Student: What is the target, and where does the binder sit?

Tutor: It is ribosomal RNA small subunit methyltransferase D from Buchnera aphidicola. A 64-residue minibinder pairs its first strand with a target strand, while its N-terminus and helix meet nearby helices and loops.

Student: The target sequence is: MQNKYKKRIRIISGIFRGRVLHSIKNFNIRPTGNRVKETLFNWLNPYIKNKNCLDCFAGSGNLSIESISRLAHSVTALEINKKLFYALLNTIKNFSINSVLTFNTDTITWLKKNGKPFDIIYLDPPFHDFKLLKNTIILLKKIIGYIKNLLFILNNVKNL

The starting binder is: MKIFFINIDDDEDGITLEVRDENGDLHLFYYDKEDKTFSVLETESEEGLEDAEALARFIAKILA

Folding the sequences together gives this model.
Amino acid sequence: MQNKYKKRIRIISGIFRGRVLHSIKNFNIRPTGNRVKETLFNWLNPYIKNKNCLDCFAGSGNLSIESISRLAHSVTALEINKKLFYALLNTIKNFSINSVLTFNTDTITWLKKNGKPFDIIYLDPPFHDFKLLKNTIILLKKIIGYIKNLLFILNNVKNL
Amino acid sequence: MKIFFINIDDDEDGITLEVRDENGDLHLFYYDKEDKTFSVLETESEEGLEDAEALARFIAKILA
């Protein structure tokens, strides 16, 4: 396998603007780029203050930390990979954040146990795992009965 | 990488899907549960409609 770029992920705006999240190098993981994150949060900017967010596939916290930086009330962050989970925990400690609850769990298992509603839900699933995406949508519908402010970040829609 | 912002209203008669594509254009779809037909109700642009429709159909099949 080739040398991997270490991609620096920056918080774009808000109370943590300019601070850096250290990405864990992994040839099977594509972190959300700053341009994509800018577009997403430009859409969310009018709505995100004081909102409760769910980050279904949090990674090292790119979307979660940006949400708090822009004054979301809380983020629940779900991540199955232990290395990414501990990277997120370390970021939370280093930034002195107390409004992110993070779980080392698979998303399906967590959603079956926890039926509370969220205002904003991020769906940035692992590469091409459409079965996981499908099952997550089914469970979200059962929890809310009405799915609102669902944000998809997909590599390729044409393969659906 | 593409981004979509989606609101879904799933009721007894059908599923309404409001999809905002990566250009910020809004597309509105309806799946009728009785006759099992999928419709494009409104679209702000031809650009992005194909991808928005593909995602809307995917979600409607899951929820129906």
């Amino acid at each position: 396998m080739q040398n991997k770029y270490k991609k620096r992920i920056r918080i774009i705006s808000g109370i943590f603007r300019g601070r850096v999240l250290h990405s864990i190098k992994n040839f099977n993981i594509r972190p959300t780029g700053n341009r994509v994150k800018e577009t997403l949060f430009n859409w969310l900017n009018p709505y995100i203050k004081n909102k409760n967010c769910l980050d279904c596939f949090a990674g090292s916290g790119n979307l979660s930390i940006e949400s708090i930086s822009r004054l979301a009330h809380s983020v629940t962050a779900l991540e199955i990979n232990k290395k990414l989970f501990y990277a997120l925990l370390n970021t939370i400690k280093n930034f002195s954040i107390n409004s992110v609850l993070t779980f080392n769990t698979d998303t399906i298992t967590w959603l079956k146990k926890n039926g509370k509603p969220f205002d904003i839900i991020y769906l940035d699933p692992p590469f091409h795992d459409f079965k996981l995406l499908k099952n997550t949508i089914i469970l979200l519908k059962k929890i809310i009965g009405y799915i609102k402010n669902l944000l998809f970040i997909l590599n390729n829609v044409k393969n659906l | 990488m593409k981004i979509f912002f989606i609101n879904i209203d799933d009721d007894e008669d059908g599923i309404t899907l409001e999809v905002r594509d990566e250009n910020g254009d809004l597309h509105l779809f309806y799946y009728d549960k009785e006759d099992k037909t999928f419709s494009v109700l409104e679209t702000e642009s031809e650009e992005g409609l194909e991808d928005a429709e593909a995602l809307a159909r995917f979600i409607a099949k899951i929820l129906a």

How should I read the comparisons?

Tutor: All structures and outcomes here are predictions, with no affinity measurements behind them. Substitutions are always in the binder, and each mutant is compared with the parent sequence, the best design so far.

Student: What about F to K at position 5, I to F at 8 and D to E at 51?

Tutor: On the first strand, F5 touches target W43, L44, N149 and L151, and I8 pairs with target I147. In the helix, D51 meets target V157. The mutant ranks about level, so the parent stays. K5 loses L44 but hydrogen-bonds to N149, F8 keeps the pairing, and E51 moves to target K158. Gains and losses may cancel.

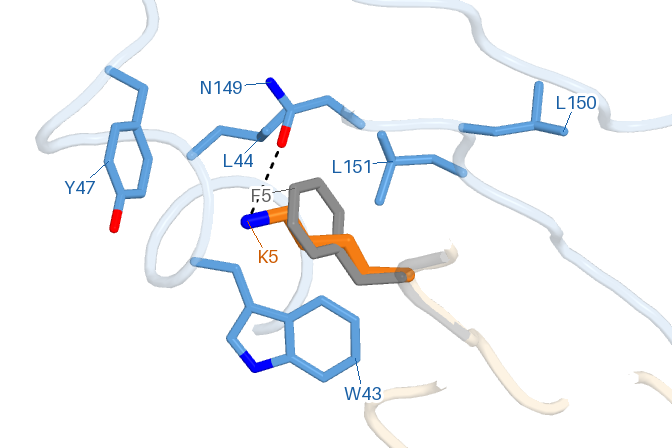
F to K at position 5, with the old side chain gray, the new one orange, and target residues including W43, L44 and N149 blue. Here and below, any dashes link polar atoms that lie close in one sampled model; the text goes by what most predictions agree on, which may be fewer bonds.

Student: And F to M at position 4, D to Q at 9 and I to M at 62?

Tutor: F4 pairs with target F152 and touches V157, D9 grazes target Y146, and helix residue I62 rests against target K134, I137 and I138. This ranks worse. No reliable bound arrangement emerges, so contacts cannot identify the cause.

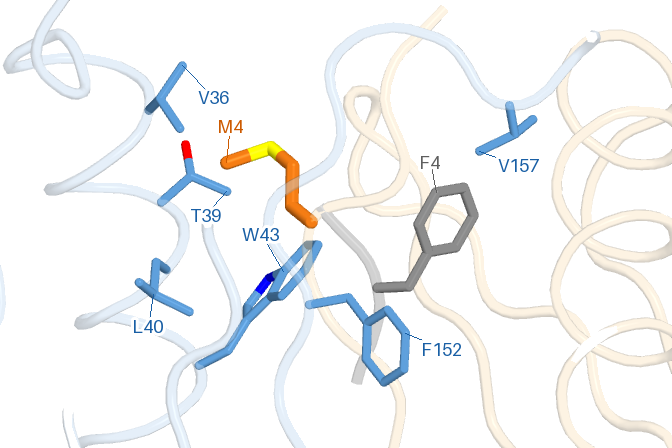
F to M at position 4, with target residues including F152 and V157.

Student: What does I to M at position 62 do alone?

Tutor: Replacing just that contact with the target helix also ranks lower, again without a dependable placement. Compact, branched isoleucine may fit there better than flexible methionine, which could account for the previous result too.

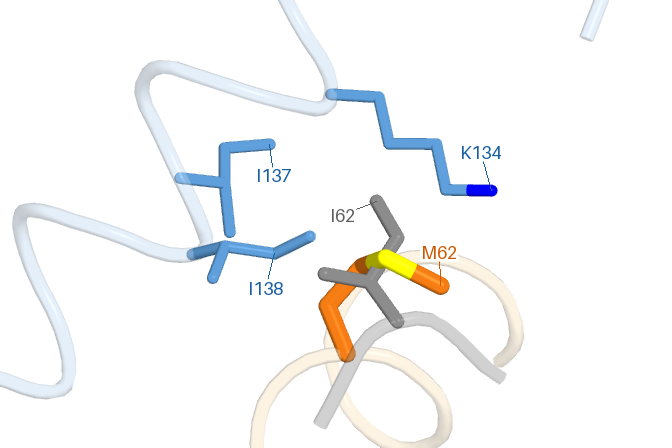
I to M at position 62, beside target K134, I137 and I138.

Student: How about D to N at position 10 and V to P at 40?

Tutor: D10 forms a salt bridge with target K141, while V40, on the fourth strand, has no lasting target contact. The ranking is essentially unchanged, and the parent stays. The bridge disappears, as does binder I3's contact with target L40, so the bridge seems dispensable.

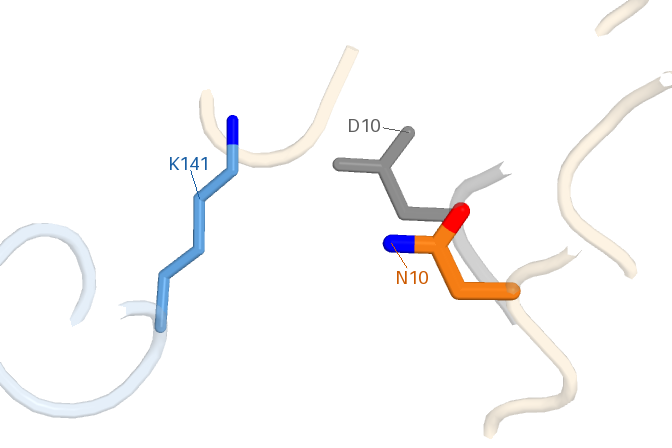
D to N at position 10, beside target K141.

Student: What follows from I to V at position 6, N to E at 7 and D to N at 10?

Tutor: I6 pairs with target L150 and touches F152, N7 hydrogen-bonds to the backbone of target N149, and D10 bridges to K141. This mutant ranks higher and becomes the parent sequence. V6 keeps the same partners, E7 only brushes target K148 and N149, and N10 loses the bridge. The contacts do not explain the gain.

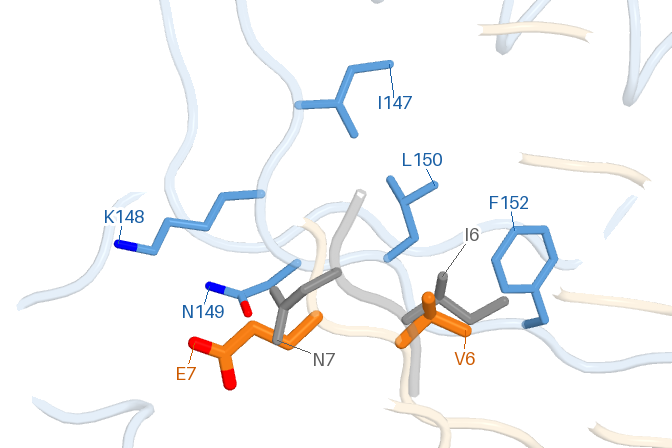
I to V at position 6 and N to E at 7, near target K148, N149, L150 and F152.

Student: And V to I at position 6, E to N at 7 and R to Q at 20?

Tutor: V6 and E7 sit as just described, and R20, on the second strand, leans on target W43. The result ranks lower. I6 and N7 both hydrogen-bond to target N149, and Q20 still reaches W43. Taken with the previous mutant, this suggests that V6, E7 or both help, though position 20 may contribute.

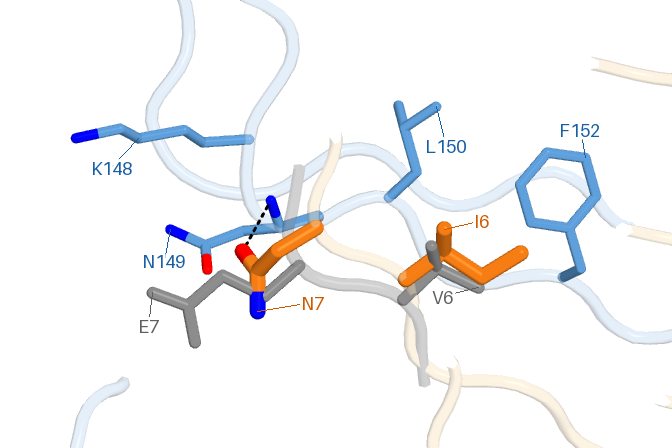
V to I at position 6 and E to N at 7, near target N149, L150 and F152.

Student: What about F to Y at position 4, F to N at 5 and V to W at 6?

Tutor: F4 touches target F152 and V157, F5 lies among target W43, L44, Y47, N149 and L151, and V6 meets F152. The combination ranks worse. Y4 and W6 keep their partners, while N5 hydrogen-bonds to N149 but loses L44 and Y47. Reduced hydrophobic cover or tryptophan's bulk may be responsible.

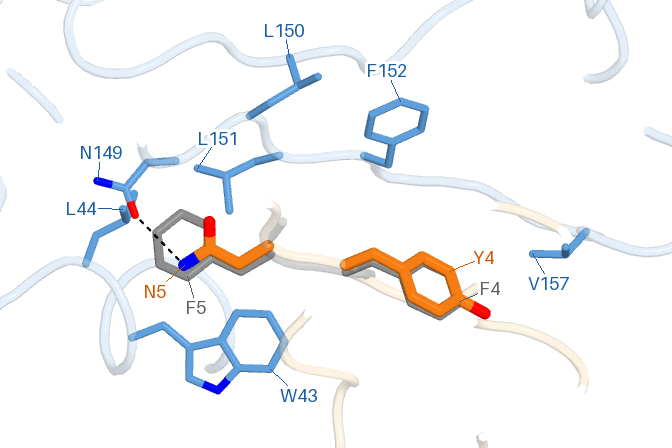
F to N at position 5 and F to Y at 4, near target W43, L44, F152 and V157.

Student: Suppose we take D to V at position 51 and I to A at 62?

Tutor: D51 touches target V157, and I62 spans target K134, I137 and I138. That ranks lower. V51 scarcely reaches V157 and A62 loses K134, while binder L63 trades a hydrogen bond to target K141 for contact with I144. Alanine may be too small, though its effect is not isolated.

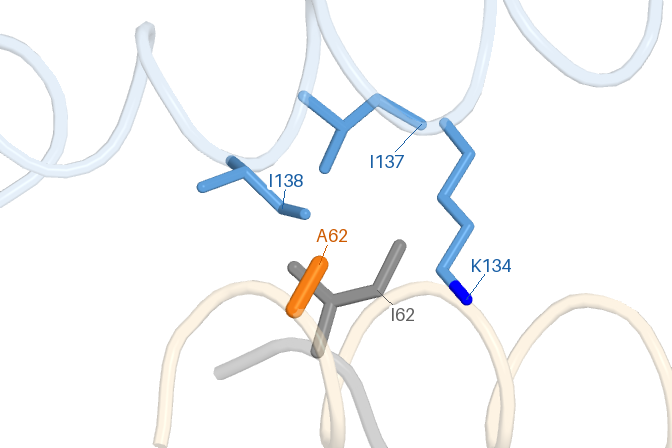
I to A at position 62, beside target K134, I137 and I138.

Student: And E to L at position 22, D to F at 51 and I to F at 62?

Tutor: Loop residue E22 skims target T39 and W43, with D51 and I62 placed as before. This ranks far worse, and the binder has no trustworthy placement. Crowding at position 62 is plausible, but any of the substitutions could contribute.

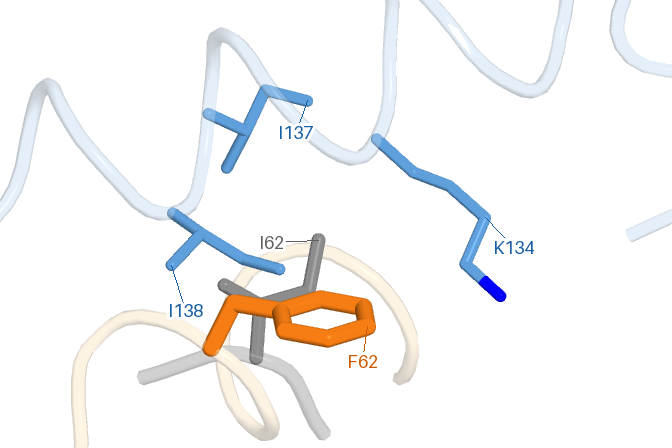
I to F at position 62, beside target K134, I137 and I138.

Student: What happens with F to Y at position 4 and R to K at 57?

Tutor: F4 pairs with target F152 and touches V157, while helix residue R57 has no stable target partner. The mutant ranks better, and both substitutions carry forward. Y4 now pairs with target I153, binder F5 gains target L150, and N10 hydrogen-bonds to the backbone of target G145, although some contacts elsewhere vanish. The strand pairing seems to slide by one residue, perhaps fitting better. K57 stays uninvolved, making tyrosine the likelier, but unproven, cause.

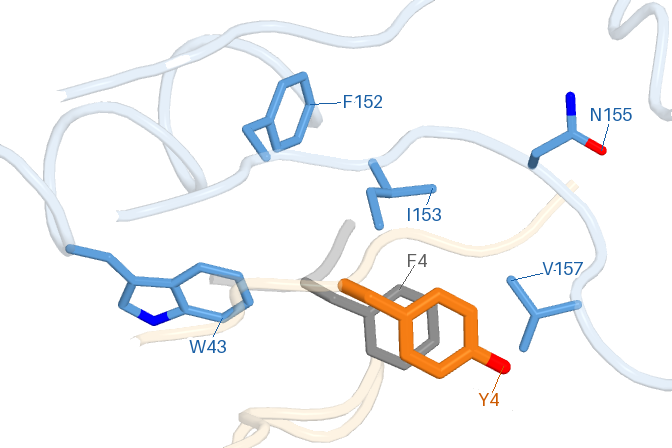
F to Y at position 4, near target F152, I153 and V157.

Student: How about K to N at position 2, F to M at 5 and A to K at 54?

Tutor: K2 pairs with target N155, F5 touches target W43, L44 and L150, and helix residue A54 grazes target V157 and L160. Ranking higher, this becomes the parent sequence. N2 adds packing against target N155 and N156, M5 exchanges L44 for target F152, and K54 hydrogen-bonds to the backbone of target K158. Lysine's reach and methionine's pliable hydrophobic chain may both help.

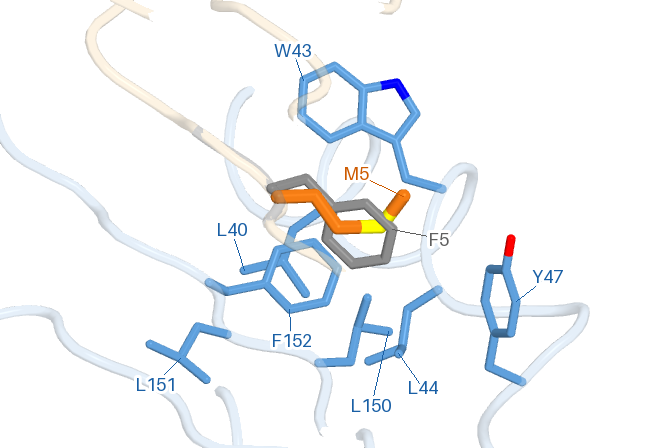
F to M at position 5, near target W43, L44, L150 and F152.

Student: And E to K at position 18 with D to S at 35?

Tutor: Neither E18, on the second strand, nor D35, in a loop, holds a target contact. The pair ranks better and is kept. The new residues also stay off the target, and binder I62 loses a backbone hydrogen bond to target K141, so the contacts leave this gain unexplained.

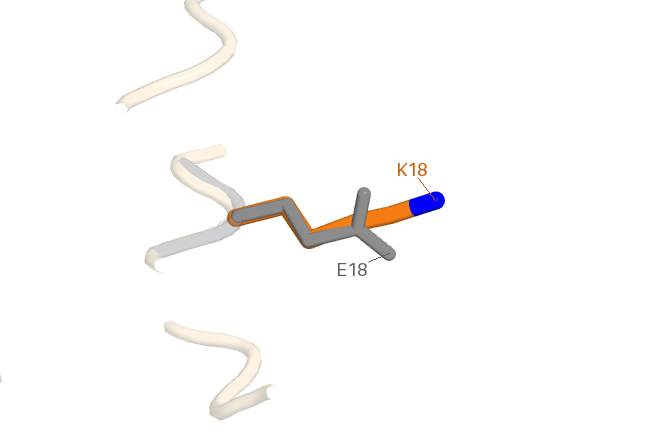
E to K at position 18, with no target residue close enough to draw.

Student: What of E to V at position 7, N to F at 10 and D to S at 51?

Tutor: E7 now touches target L150, N10 hydrogen-bonds to target G145, and D51 meets target V157 and K158. This mutant ranks far lower. V7 makes only glancing contact, F10 and S51 disengage, and binder M5 loses target L150 and F152. Those polar parent residues may help keep the binder seated.

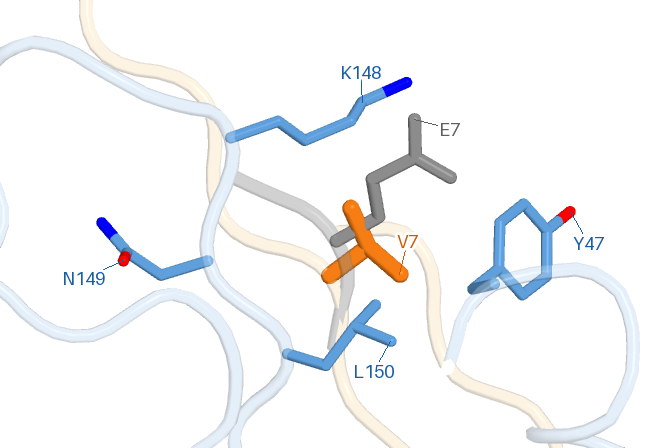
E to V at position 7, near target Y47, K148, N149 and L150.

Student: And E to L at position 7 by itself?

Tutor: E7 lies against target L150, and replacing it ranks far worse. L7 touches target N149 and L151 instead, and contacts shift elsewhere. Hydrophobic packing apparently cannot replace glutamate here, perhaps because its charge suits the neighborhood of target K148.

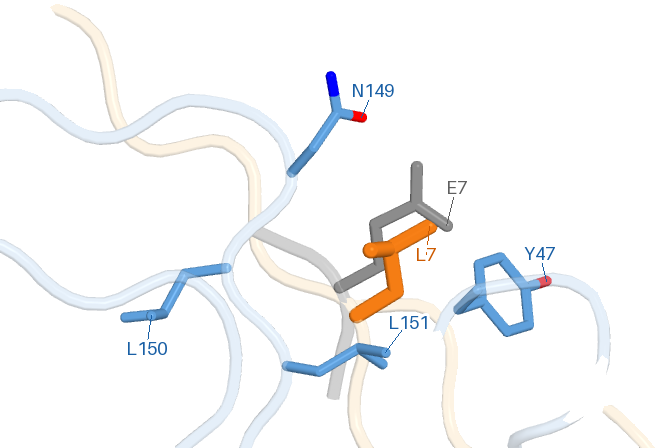
E to L at position 7, near target N149, L150 and L151.

Student: What about I to L at position 3?

Tutor: I3, in the N-terminal loop, touches target L40 and W43. Leucine ranks higher and enters the parent sequence. It keeps those partners and adds target V36, T39 and L154, while binder D51 gains a salt bridge with target K158. Branching farther from the backbone probably lets leucine fill this largely hydrophobic patch better.

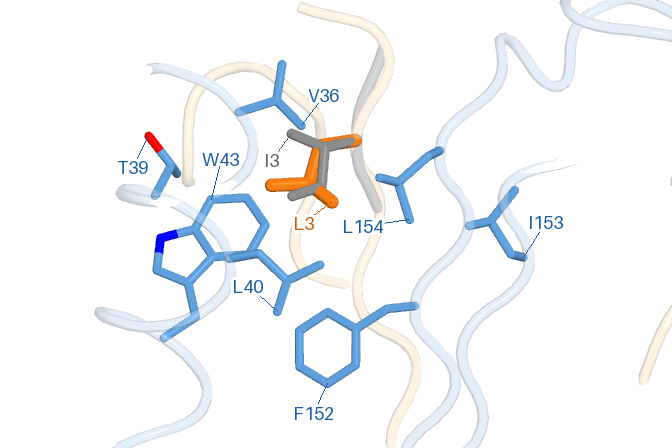
I to L at position 3, among target V36, T39, L40, W43 and L154.

Student: How do Y to E at position 4 and L to F at 55 fare?

Tutor: Y4 pairs with target I153 and touches V157, while helix residue L55 nestles against target I153, V157 and L160. The mutant ranks far lower, with no credible bound arrangement. Charge beside a hydrophobic surface, extra bulk within it, or both could be the cause.

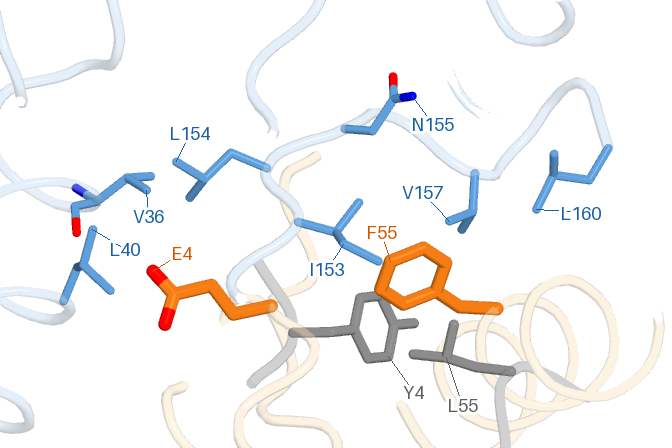
Y to E at position 4 and L to F at 55, near target I153, V157 and L160.

Student: And Y to K at position 4, I to M at 8 and D to P at 51?

Tutor: Y4 pairs with target I153, I8 pairs with target N149 and touches L151, and D51 bridges to target K158. This ranks far worse. K4 loses its pairing and P51 the bridge, while M8 stays paired and meets target I144. A loosened strand may be to blame, and proline could also disturb the helix.

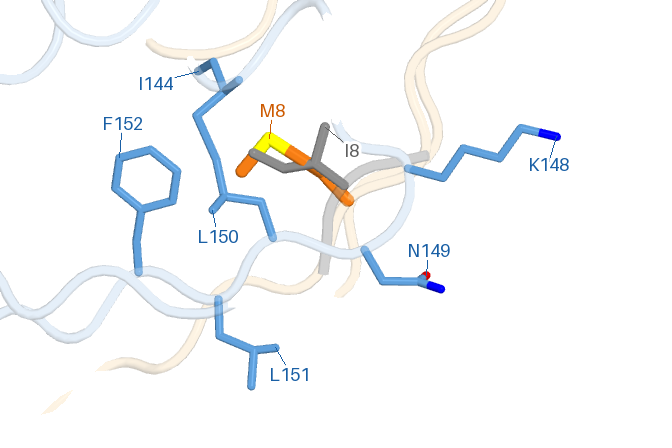
I to M at position 8, near target I144, N149 and L151.

Student: What about R to H at position 20 and K to N at 54?

Tutor: R20 rests on target W43, and K54 hydrogen-bonds to the backbone of target K158. Together the substitutions rank far lower. H20 retains W43, but N54 merely brushes target L160, and the binder shifts on the target. Asparagine may be too short to preserve the bond, though histidine's part is not separated.

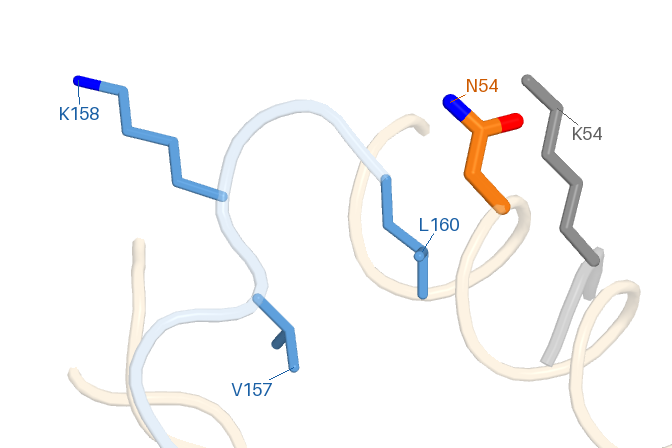
K to N at position 54, near target V157, K158 and L160.

Student: Which design is best overall?

Tutor: The parent sequence that gained L3. It also carries N2, Y4, M5, V6, E7, N10, K18, S35, K54 and K57, and ranks far better than the start, with a confidently predicted interface.

Its sequence is: MNLYMVEIDNDEDGITLKVRDENGDLHLFYYDKESKTFSVLETESEEGLEDAEKLAKFIAKILA

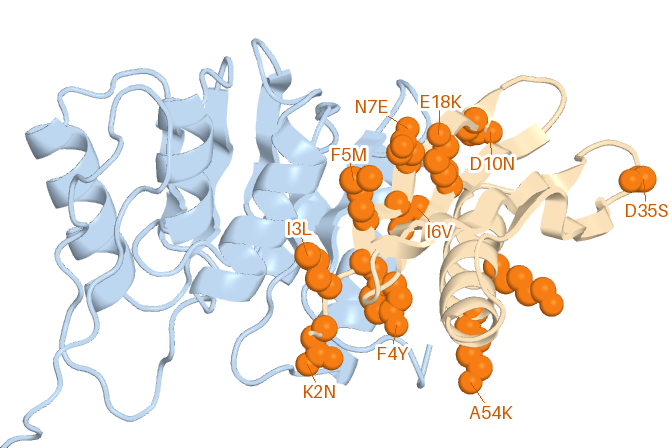
The final complex, with the target pale blue, the binder pale orange, and side chains that differ from the start as orange spheres.

Student: So what does this target want from a binder?

Tutor: The predictions favor a strand whose positions 4, 6 and 8 pair with the backbone of target I153, L151 and N149, with hydrophobic L3 and M5 against target W43. They favor leucine over isoleucine at 3 and glutamate over leucine at 7. On the binder's helix, L55, F58 and I62 supply hydrophobic cover from target I153 and L160 across to I137 and I138, with isoleucine preferred over methionine at 62.

Combined substitutions suggest, less firmly, an aromatic residue at 4, N10 reaching target G145, and acidic D51 with long, basic K54 holding target K158. With the same caution, the predictions argue against charge at 4, extra bulk at 55, and alanine or phenylalanine at 62.